In one loop of this target, a single aspartate sits between two lysines, so a negative charge lies inside a positive patch. The target is the bacterial toxin CcdB, which poisons DNA gyrase, and its sequence is MSQFTLYKNKDKSSAKTYPYFVNVQSDLLDNLNTRLVIPLTPIDLLDKKAPSHLCPTIHIDEGDFVMLTQQMTSVPVKILTDPVNELSTFRNEIIAAIDFLVTGI

The aspartate is Asp11, flanked by Lys10 and Lys12. The surface around it is mixed. Asn9, Ser13 and Ser14 continue the polar loop; Tyr18 and Gln71 lie in other loops; Phe21, Thr34, Val37, Pro39 and the run from Thr73 to Pro76 belong to strands; and Lys78 and Ile79 begin a helix. A binder here must satisfy charge at one side and greasy surface at the other.

The binder is a nanobody, numbered sequentially along the chain, and its starting sequence is QVQLVESGGGSVQAGGSLRLSCAASGKTSTIYTMGWFRQAPGKEREGVAALEVGSGTQYYADSVKGRFTVSLDNAKNTVYLQMNSLKPEDTALYYCAASQFGGFLALLEEIYDYWGQGTQVTVSA

The structures and the effects on binding given below were all computed, not measured: a model predicted each complex, and the call rests on how it rated the interface. Each trial altered the working design, meaning the best-ranked version so far.

## Trial 1: L108Y

The mutation L108Y, in the middle of the long CDR3 loop, was computed to be favorable, and it was carried forward. The starting design had no placement on the target that the model trusted, so Leu108 had no reliable contacts to compare. With Tyr108, a credible complex appeared, and the new side chain rested against the target's Lys10, Asp11 and Ile79. Tyrosine probably suits this mixed spot because it joins a broad aromatic ring to a polar hydroxyl.

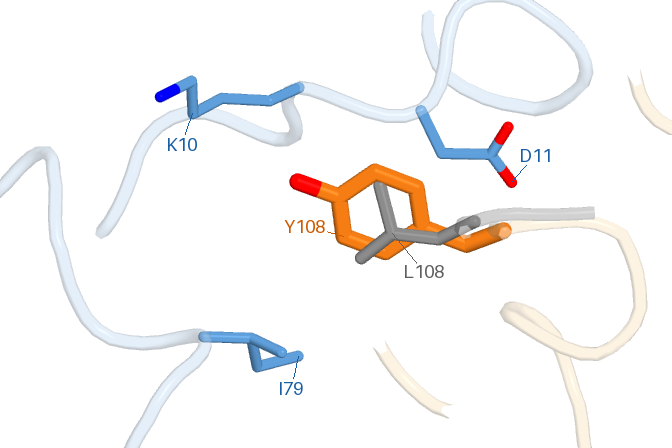
Close-up of L108Y, with the old side chain gray, the new one orange and the target's Lys10, Asp11 and Ile79 blue. These views use one predicted model apiece and draw its polar contacts as dashes; the discussion ignores those that don't recur across predictions.

## Trial 2: G103A/D113E

G103A and D113E, near opposite ends of CDR3, were tried together and ranked far lower, so the working design stayed as it was. In it, Gly103 made only slight contact with the target's Thr73, while Asp113 formed a salt bridge with Lys78. The double mutant had no dependable placement. Glutamate keeps the negative charge but is longer, which may have upset the salt bridge; the trial cannot say which mutation did the harm.

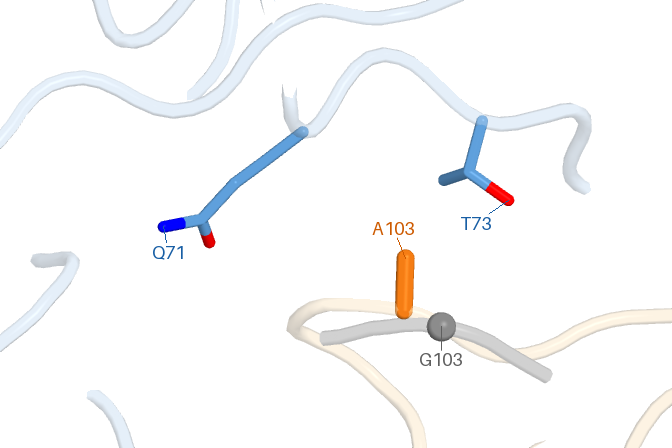
Close-up of G103A, with the target's Gln71 and Thr73.

## Trial 3: L107S

L107S, also in CDR3, was predicted to diminish binding and was not kept. Leu107 had lain snugly against the target's Ser13. Serine in its place made only faint contact with Ser13 and Asp11. The likely reason is size: serine is much smaller than leucine and offers less surface to bury.

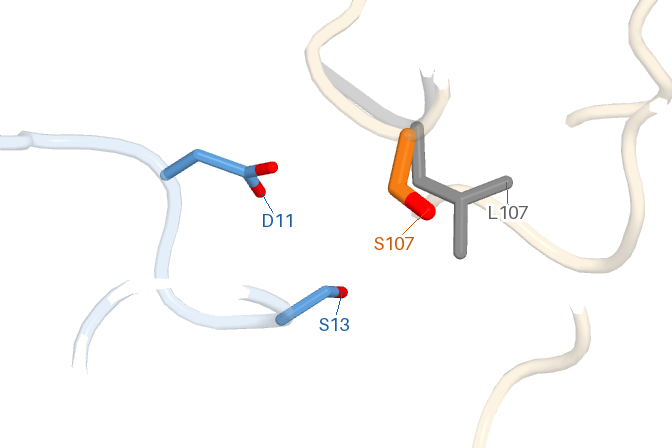
Close-up of L107S, with the target's Asp11 and Ser13.

## Trial 4: I111D

I111D, towards the end of CDR3, was computed to be strongly unfavorable, and the working design was unchanged. Ile111 had covered the target's Pro76, one greasy side chain against another. With Asp111, the model no longer found a pose it could stand behind. A charged carboxylate is a poor partner for proline, which probably explains much of the loss.

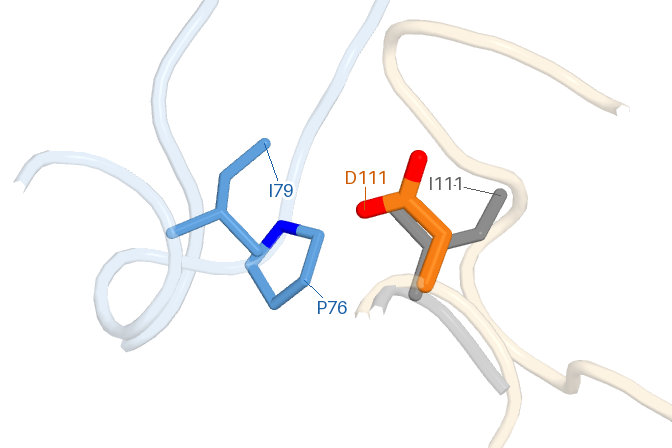
Close-up of I111D, the variant laid onto the earlier design's pose, with the target's Pro76 and Ile79.

## Trial 5: Y108D

Returning to the position changed in the first trial, Y108D ranked lower and was dropped. Tyr108 had touched Lys10, Asp11 and Ile79 of the target; Asp108 kept only Asp11. The backbone of the binder's Glu110 gained a hydrogen bond to Lys78, but this did not rescue the ranking. Two negative charges side by side repel, so an aspartate facing Asp11 was probably a poor match despite the lysine nearby.

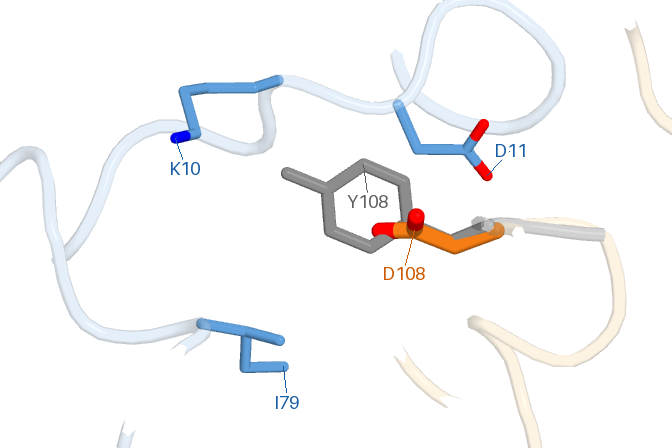
Close-up of Y108D, with the target's Lys10, Asp11 and Ile79.

## Trial 6: F104S

F104S, in the first half of CDR3, was predicted to diminish binding severely, and Phe104 stayed. That phenylalanine had the widest reach of any residue examined so far, lying against the target's Tyr18, Phe21, Val37, Pro39 and Thr73. With serine there, no convincing complex remained. Serine is small and polar, and it probably cannot fill a largely greasy site that a phenyl ring had occupied.

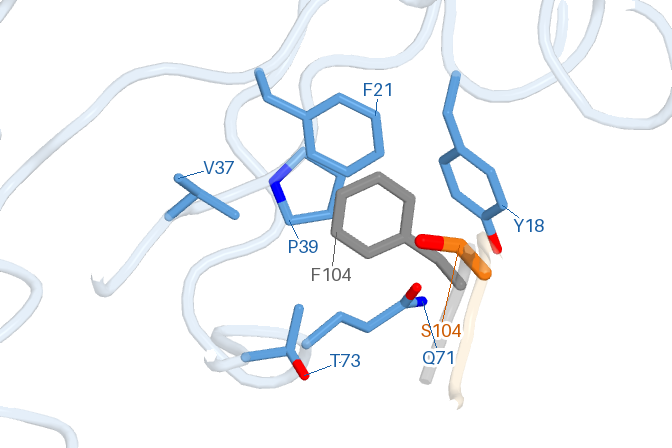
Close-up of F104S, with the target's Tyr18, Phe21, Val37, Pro39, Gln71 and Thr73.

## Trial 7: L107V

A gentler change at a position already tested, L107V was nevertheless computed to be unfavorable, and Leu107 was retained. Its close contact with the target's Ser13 gave way to light touches on Asp11, Ser13 and Ser14. Valine is as greasy as leucine but shorter, so reach, and not just greasiness, seems to matter here. That reading also fits the serine variant.

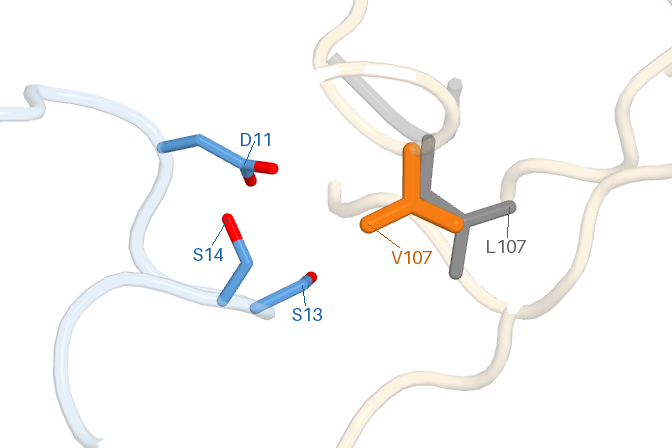
Close-up of L107V, with the target's Asp11, Ser13 and Ser14.

## Trial 8: G103Y

G103Y ranked far lower, this time as a lone mutation, and the working design kept its glycine. Gly103 had only grazed the target's Thr73, so there was little contact to lose. Even so, the variant had no pose worth trusting. A likely explanation is bulk: glycine has no side chain, and a large ring may not be accommodated where the loop runs close to the target.

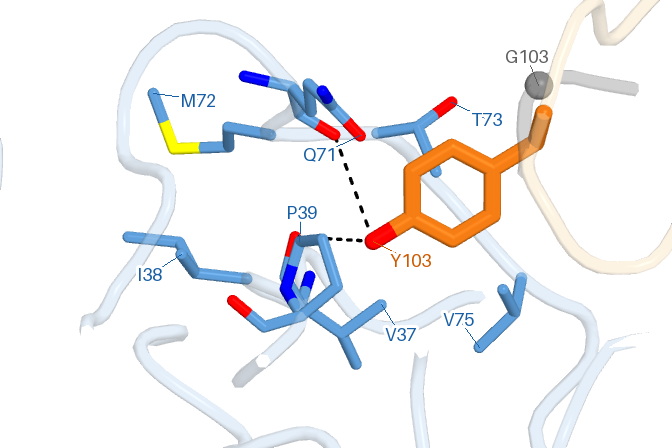
Close-up of G103Y, with the target's Val37, Ile38, Pro39, Gln71, Met72, Thr73 and Val75.

## Trial 9: L105S

L105S, beside Phe104 in CDR3, was predicted to diminish binding by a wide margin and was not adopted. Leu105 had made many contacts, all of them light: Asn9, Asp11, Ser14, Phe21, Val75 and Ile79 of the target. With Ser105 the model could not place the binder reliably. Replacing a greasy side chain with a small polar one probably cost it the favorable company of Phe21, Val75 and Ile79.

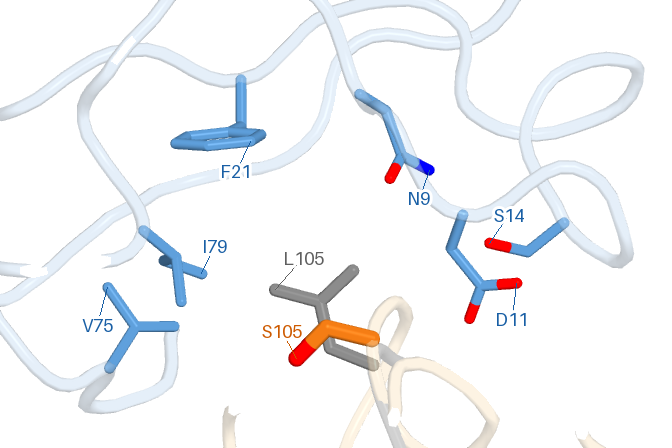
Close-up of L105S, with the target's Asn9, Asp11, Ser14, Phe21, Val75 and Ile79.

## Trial 10: F104I/D113Y

F104I and D113Y, introduced together in CDR3, were computed to be strongly unfavorable, leaving the working design intact. Phe104 had covered Tyr18, Phe21, Val37, Pro39 and Thr73 of the target, and Asp113 had held its salt bridge with Lys78. Neither set of contacts could be traced in the double mutant, which lacked a trustworthy pose. Isoleucine is greasy but has no ring, and tyrosine lacks the charge that pairs with lysine; either loss could have contributed.

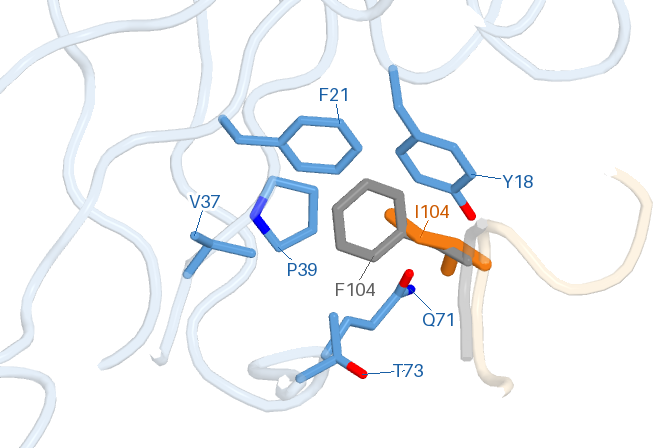
Close-up of F104I, with the target's Tyr18, Phe21, Val37, Pro39, Gln71 and Thr73.

## Trial 11: Y32R/S99T

Y32R in CDR1 and S99T at the start of CDR3 were predicted, as a pair, to boost binding, and both entered the working design. Neither original residue had a steady contact with the target. Arg32 now lightly touched Thr73, Thr99 still touched nothing, and the backbone of the binder's Gly102 gained a hydrogen bond to Thr73. Arginine's long polar side chain plausibly suits a threonine, but the pair was never separated, so neither mutation can claim the gain.

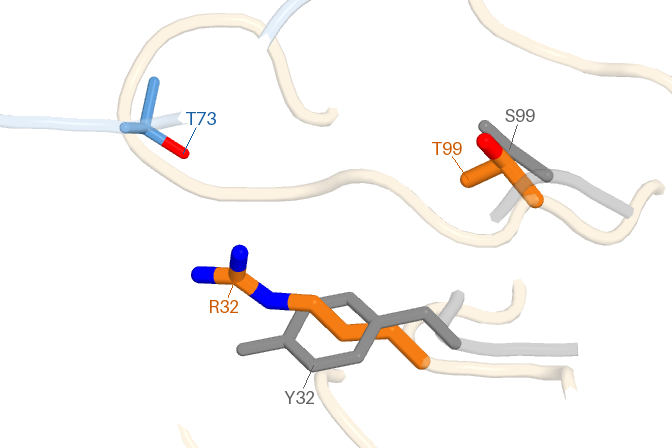
Close-up of Y32R and S99T, with the target's Thr73.

## Trial 12: F101V

F101V, early in CDR3, ranked lower than the new working design, which kept Phe101. The phenylalanine had rested on Thr34, Ser74, Val75 and Pro76 of the target. Val101 held on to Ser74 and Pro76 but lost the other two. Valine is smaller and has no ring, so it probably covers too little of this strand surface.

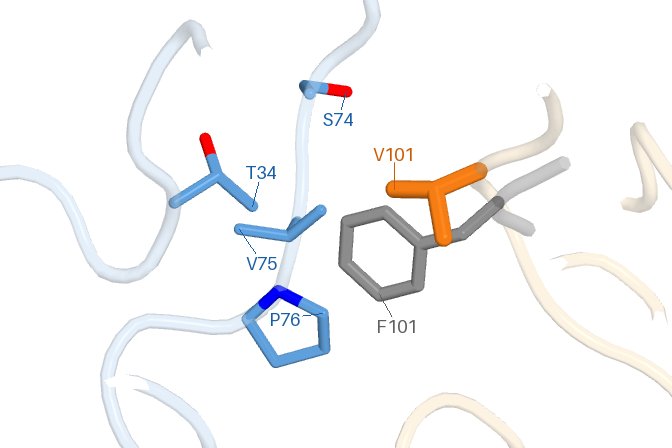
Close-up of F101V, with the target's Thr34, Ser74, Val75 and Pro76.

## Trial 13: F101W/I111L

F101W and I111L, both in CDR3, were together computed to be strongly unfavorable, and neither was kept. The contacts do not explain this. Trp101 met the same Thr34, Ser74, Val75 and Pro76 as phenylalanine had, and Leu111 met the same Pro76 and Ile79 as isoleucine. The backbone of Tyr108 even gained a hydrogen bond to the target's Asp11. The lesson is that a preserved list of contacts does not guarantee a preserved ranking.

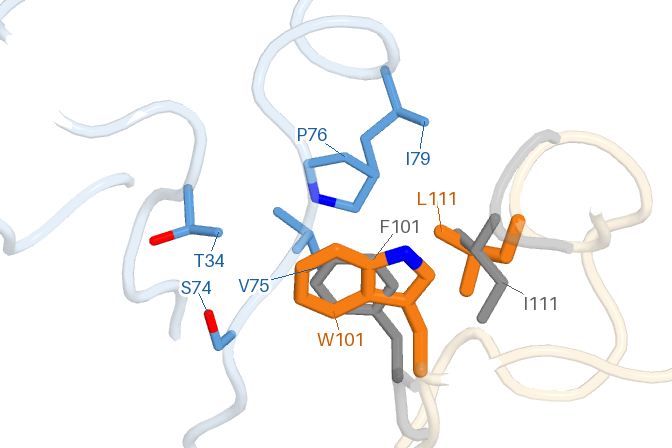
Close-up of F101W and I111L, with the target's Thr34, Ser74, Val75, Pro76 and Ile79.

## Trial 14: F104L/I111M

The pair F104L and I111M ranked far lower, and the working design was left alone. Leu104 kept Tyr18 and Pro39 of the target but lost Phe21, Val37 and Thr73, which Phe104 had also covered. Met111 kept Pro76 and Ile79 and added Val75. The shrinkage at 104 is the more visible loss, probably because leucine has no flat ring to spread over the site, though the trial does not isolate it.

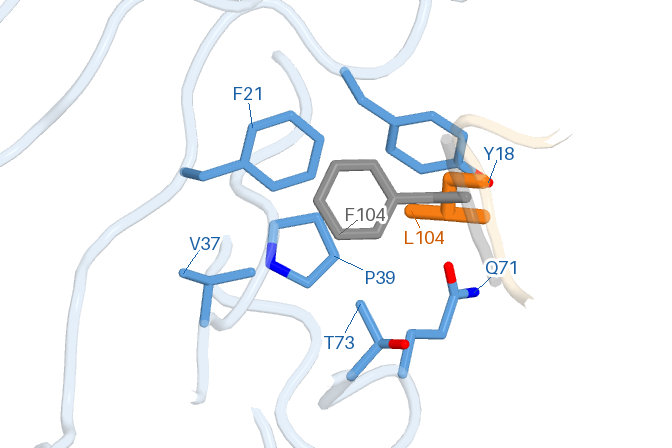
Close-up of F104L, with the target's Tyr18, Phe21, Val37, Pro39, Gln71 and Thr73.

## Trial 15: G102F/Y108V

G102F and Y108V, tested together in CDR3, were predicted to diminish binding greatly, and both were rejected. Gly102 had given the backbone hydrogen bond to the target's Thr73, and Tyr108 had rested on Lys10, Asp11 and Ile79. No reliable pose survived. Valine has neither tyrosine's ring nor its hydroxyl, and phenylalanine puts bulk where there was none; the two effects cannot be told apart.

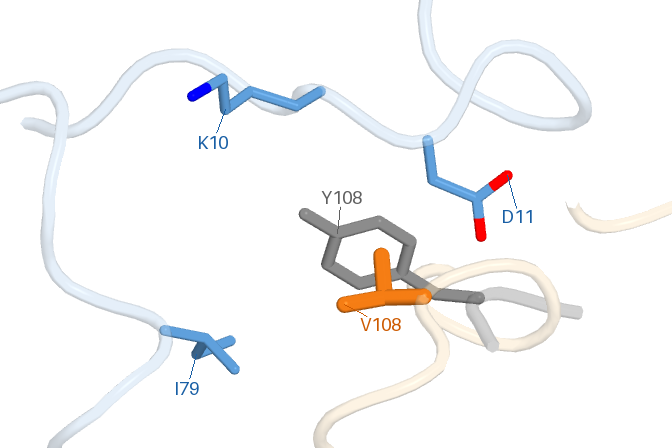
Close-up of Y108V, with the target's Lys10, Asp11 and Ile79.

## Trial 16: T30S/G54I

T30S in CDR1 and G54I in CDR2 were jointly computed to be favorable, and both were carried forward. None of the four side chains involved, old or new, had a steady contact with the target. The contacts therefore offer no reason for the gain, and the trial does not show which mutation mattered.

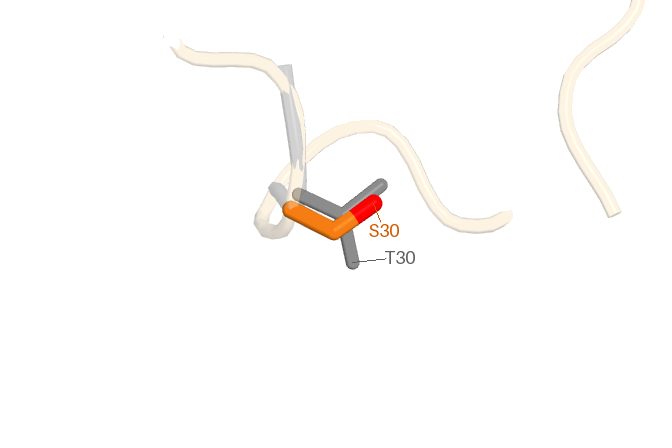
Close-up of T30S, where no target residue is close enough to be drawn.

## Trial 17: F101Y/F104L

F101Y and F104L, altering two aromatic positions of CDR3 at once, ranked far lower, so both phenylalanines remained. Phe101 had covered Thr34, Ser74, Val75 and Pro76 of the target, and Phe104 had covered Tyr18, Phe21, Val37, Pro39 and Thr73. The double mutant had no placement to rely on. Tyrosine adds a polar hydroxyl and leucine removes a ring; either might have hurt, and the blame cannot be divided.

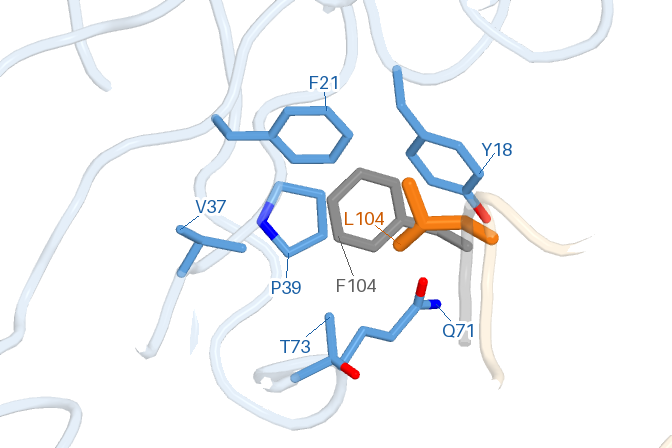
Close-up of F104L, with the target's Tyr18, Phe21, Val37, Pro39, Gln71 and Thr73.

## Trial 18: Y108L

Y108L, which restored the starting residue at this position, was predicted to diminish binding, and Tyr108 stayed. Leu108 still met Lys10, Asp11 and Ile79 of the target, and its backbone gained a hydrogen bond to Asp11. Elsewhere, the backbones of Phe104 and Leu107 gained hydrogen bonds to Ser14 and Asp11, and Leu105 settled on Phe21. By contacts alone this looks like an improvement, so they do not account for the lower ranking. Leucine does lack tyrosine's ring and hydroxyl, which may be part of the answer.

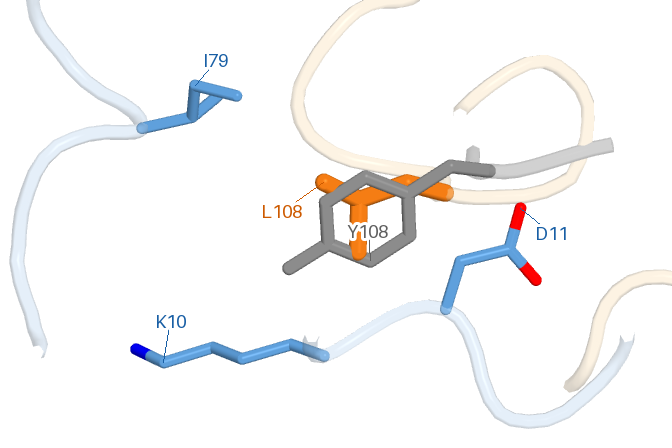
Close-up of Y108L, with the target's Lys10, Asp11 and Ile79.

## The best design and what the target favors

The best design was the one that emerged from trial 16, carrying L108Y, Y32R, S99T, T30S and G54I. It ranked far higher than the start, though its predicted interface is only moderately confident. Its sequence is QVQLVESGGGSVQAGGSLRLSCAASGKTSSIRTMGWFRQAPGKEREGVAALEVISGTQYYADSVKGRFTVSLDNAKNTVYLQMNSLKPEDTALYYCAATQFGGFLALYEEIYDYWGQGTQVTVSA

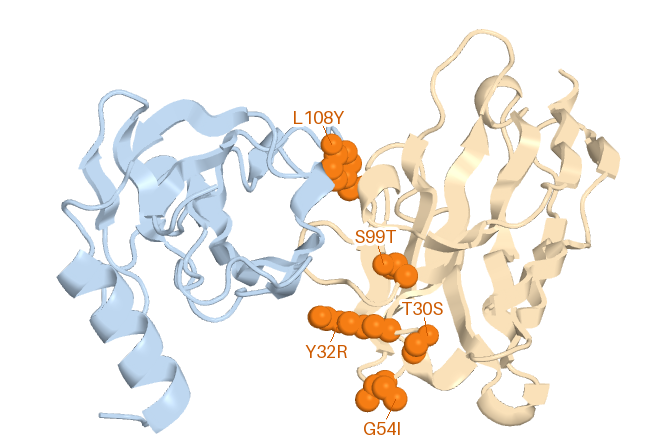
The whole final complex, with the target pale blue, the binder pale orange and the side chains that differ from the start shown as orange spheres.

The predictions favor a binder that meets this site mainly through CDR3. Position 104 wants phenylalanine, lying over Tyr18, Phe21, Val37, Pro39 and Thr73. Serine alone was ranked far lower there, and isoleucine and leucine fared as badly, though only alongside other mutations. Position 101 also favors phenylalanine, against Thr34 and the Ser74 to Pro76 strand: valine alone ranked lower, while tryptophan and tyrosine were tested only in pairs.

Position 111 needs a greasy side chain over Pro76 and Ile79, and aspartate should be avoided. Position 107 favors the full length of leucine beside Ser13, and position 105 favors leucine over serine. At 108, beside Lys10, Asp11 and Ile79, tyrosine outranked leucine and aspartate; an acid facing Asp11 is best avoided.

Glycine at 103 should stay small, since tyrosine alone was ranked far lower. Glycine at 102 is probably best left too, though it was changed only with Tyr108. Lys78 invites a negative partner or a backbone hydrogen bond: Asp113 supplied the first in the early working design, and the backbone of Glu110 supplies the second in the final one. In CDR1, Arg32 is modelled with a hydrogen bond to Thr73, a promising contact whose separate value is untested. The gain from T30S and G54I remains unexplained, a reminder that contacts tell only part of the story.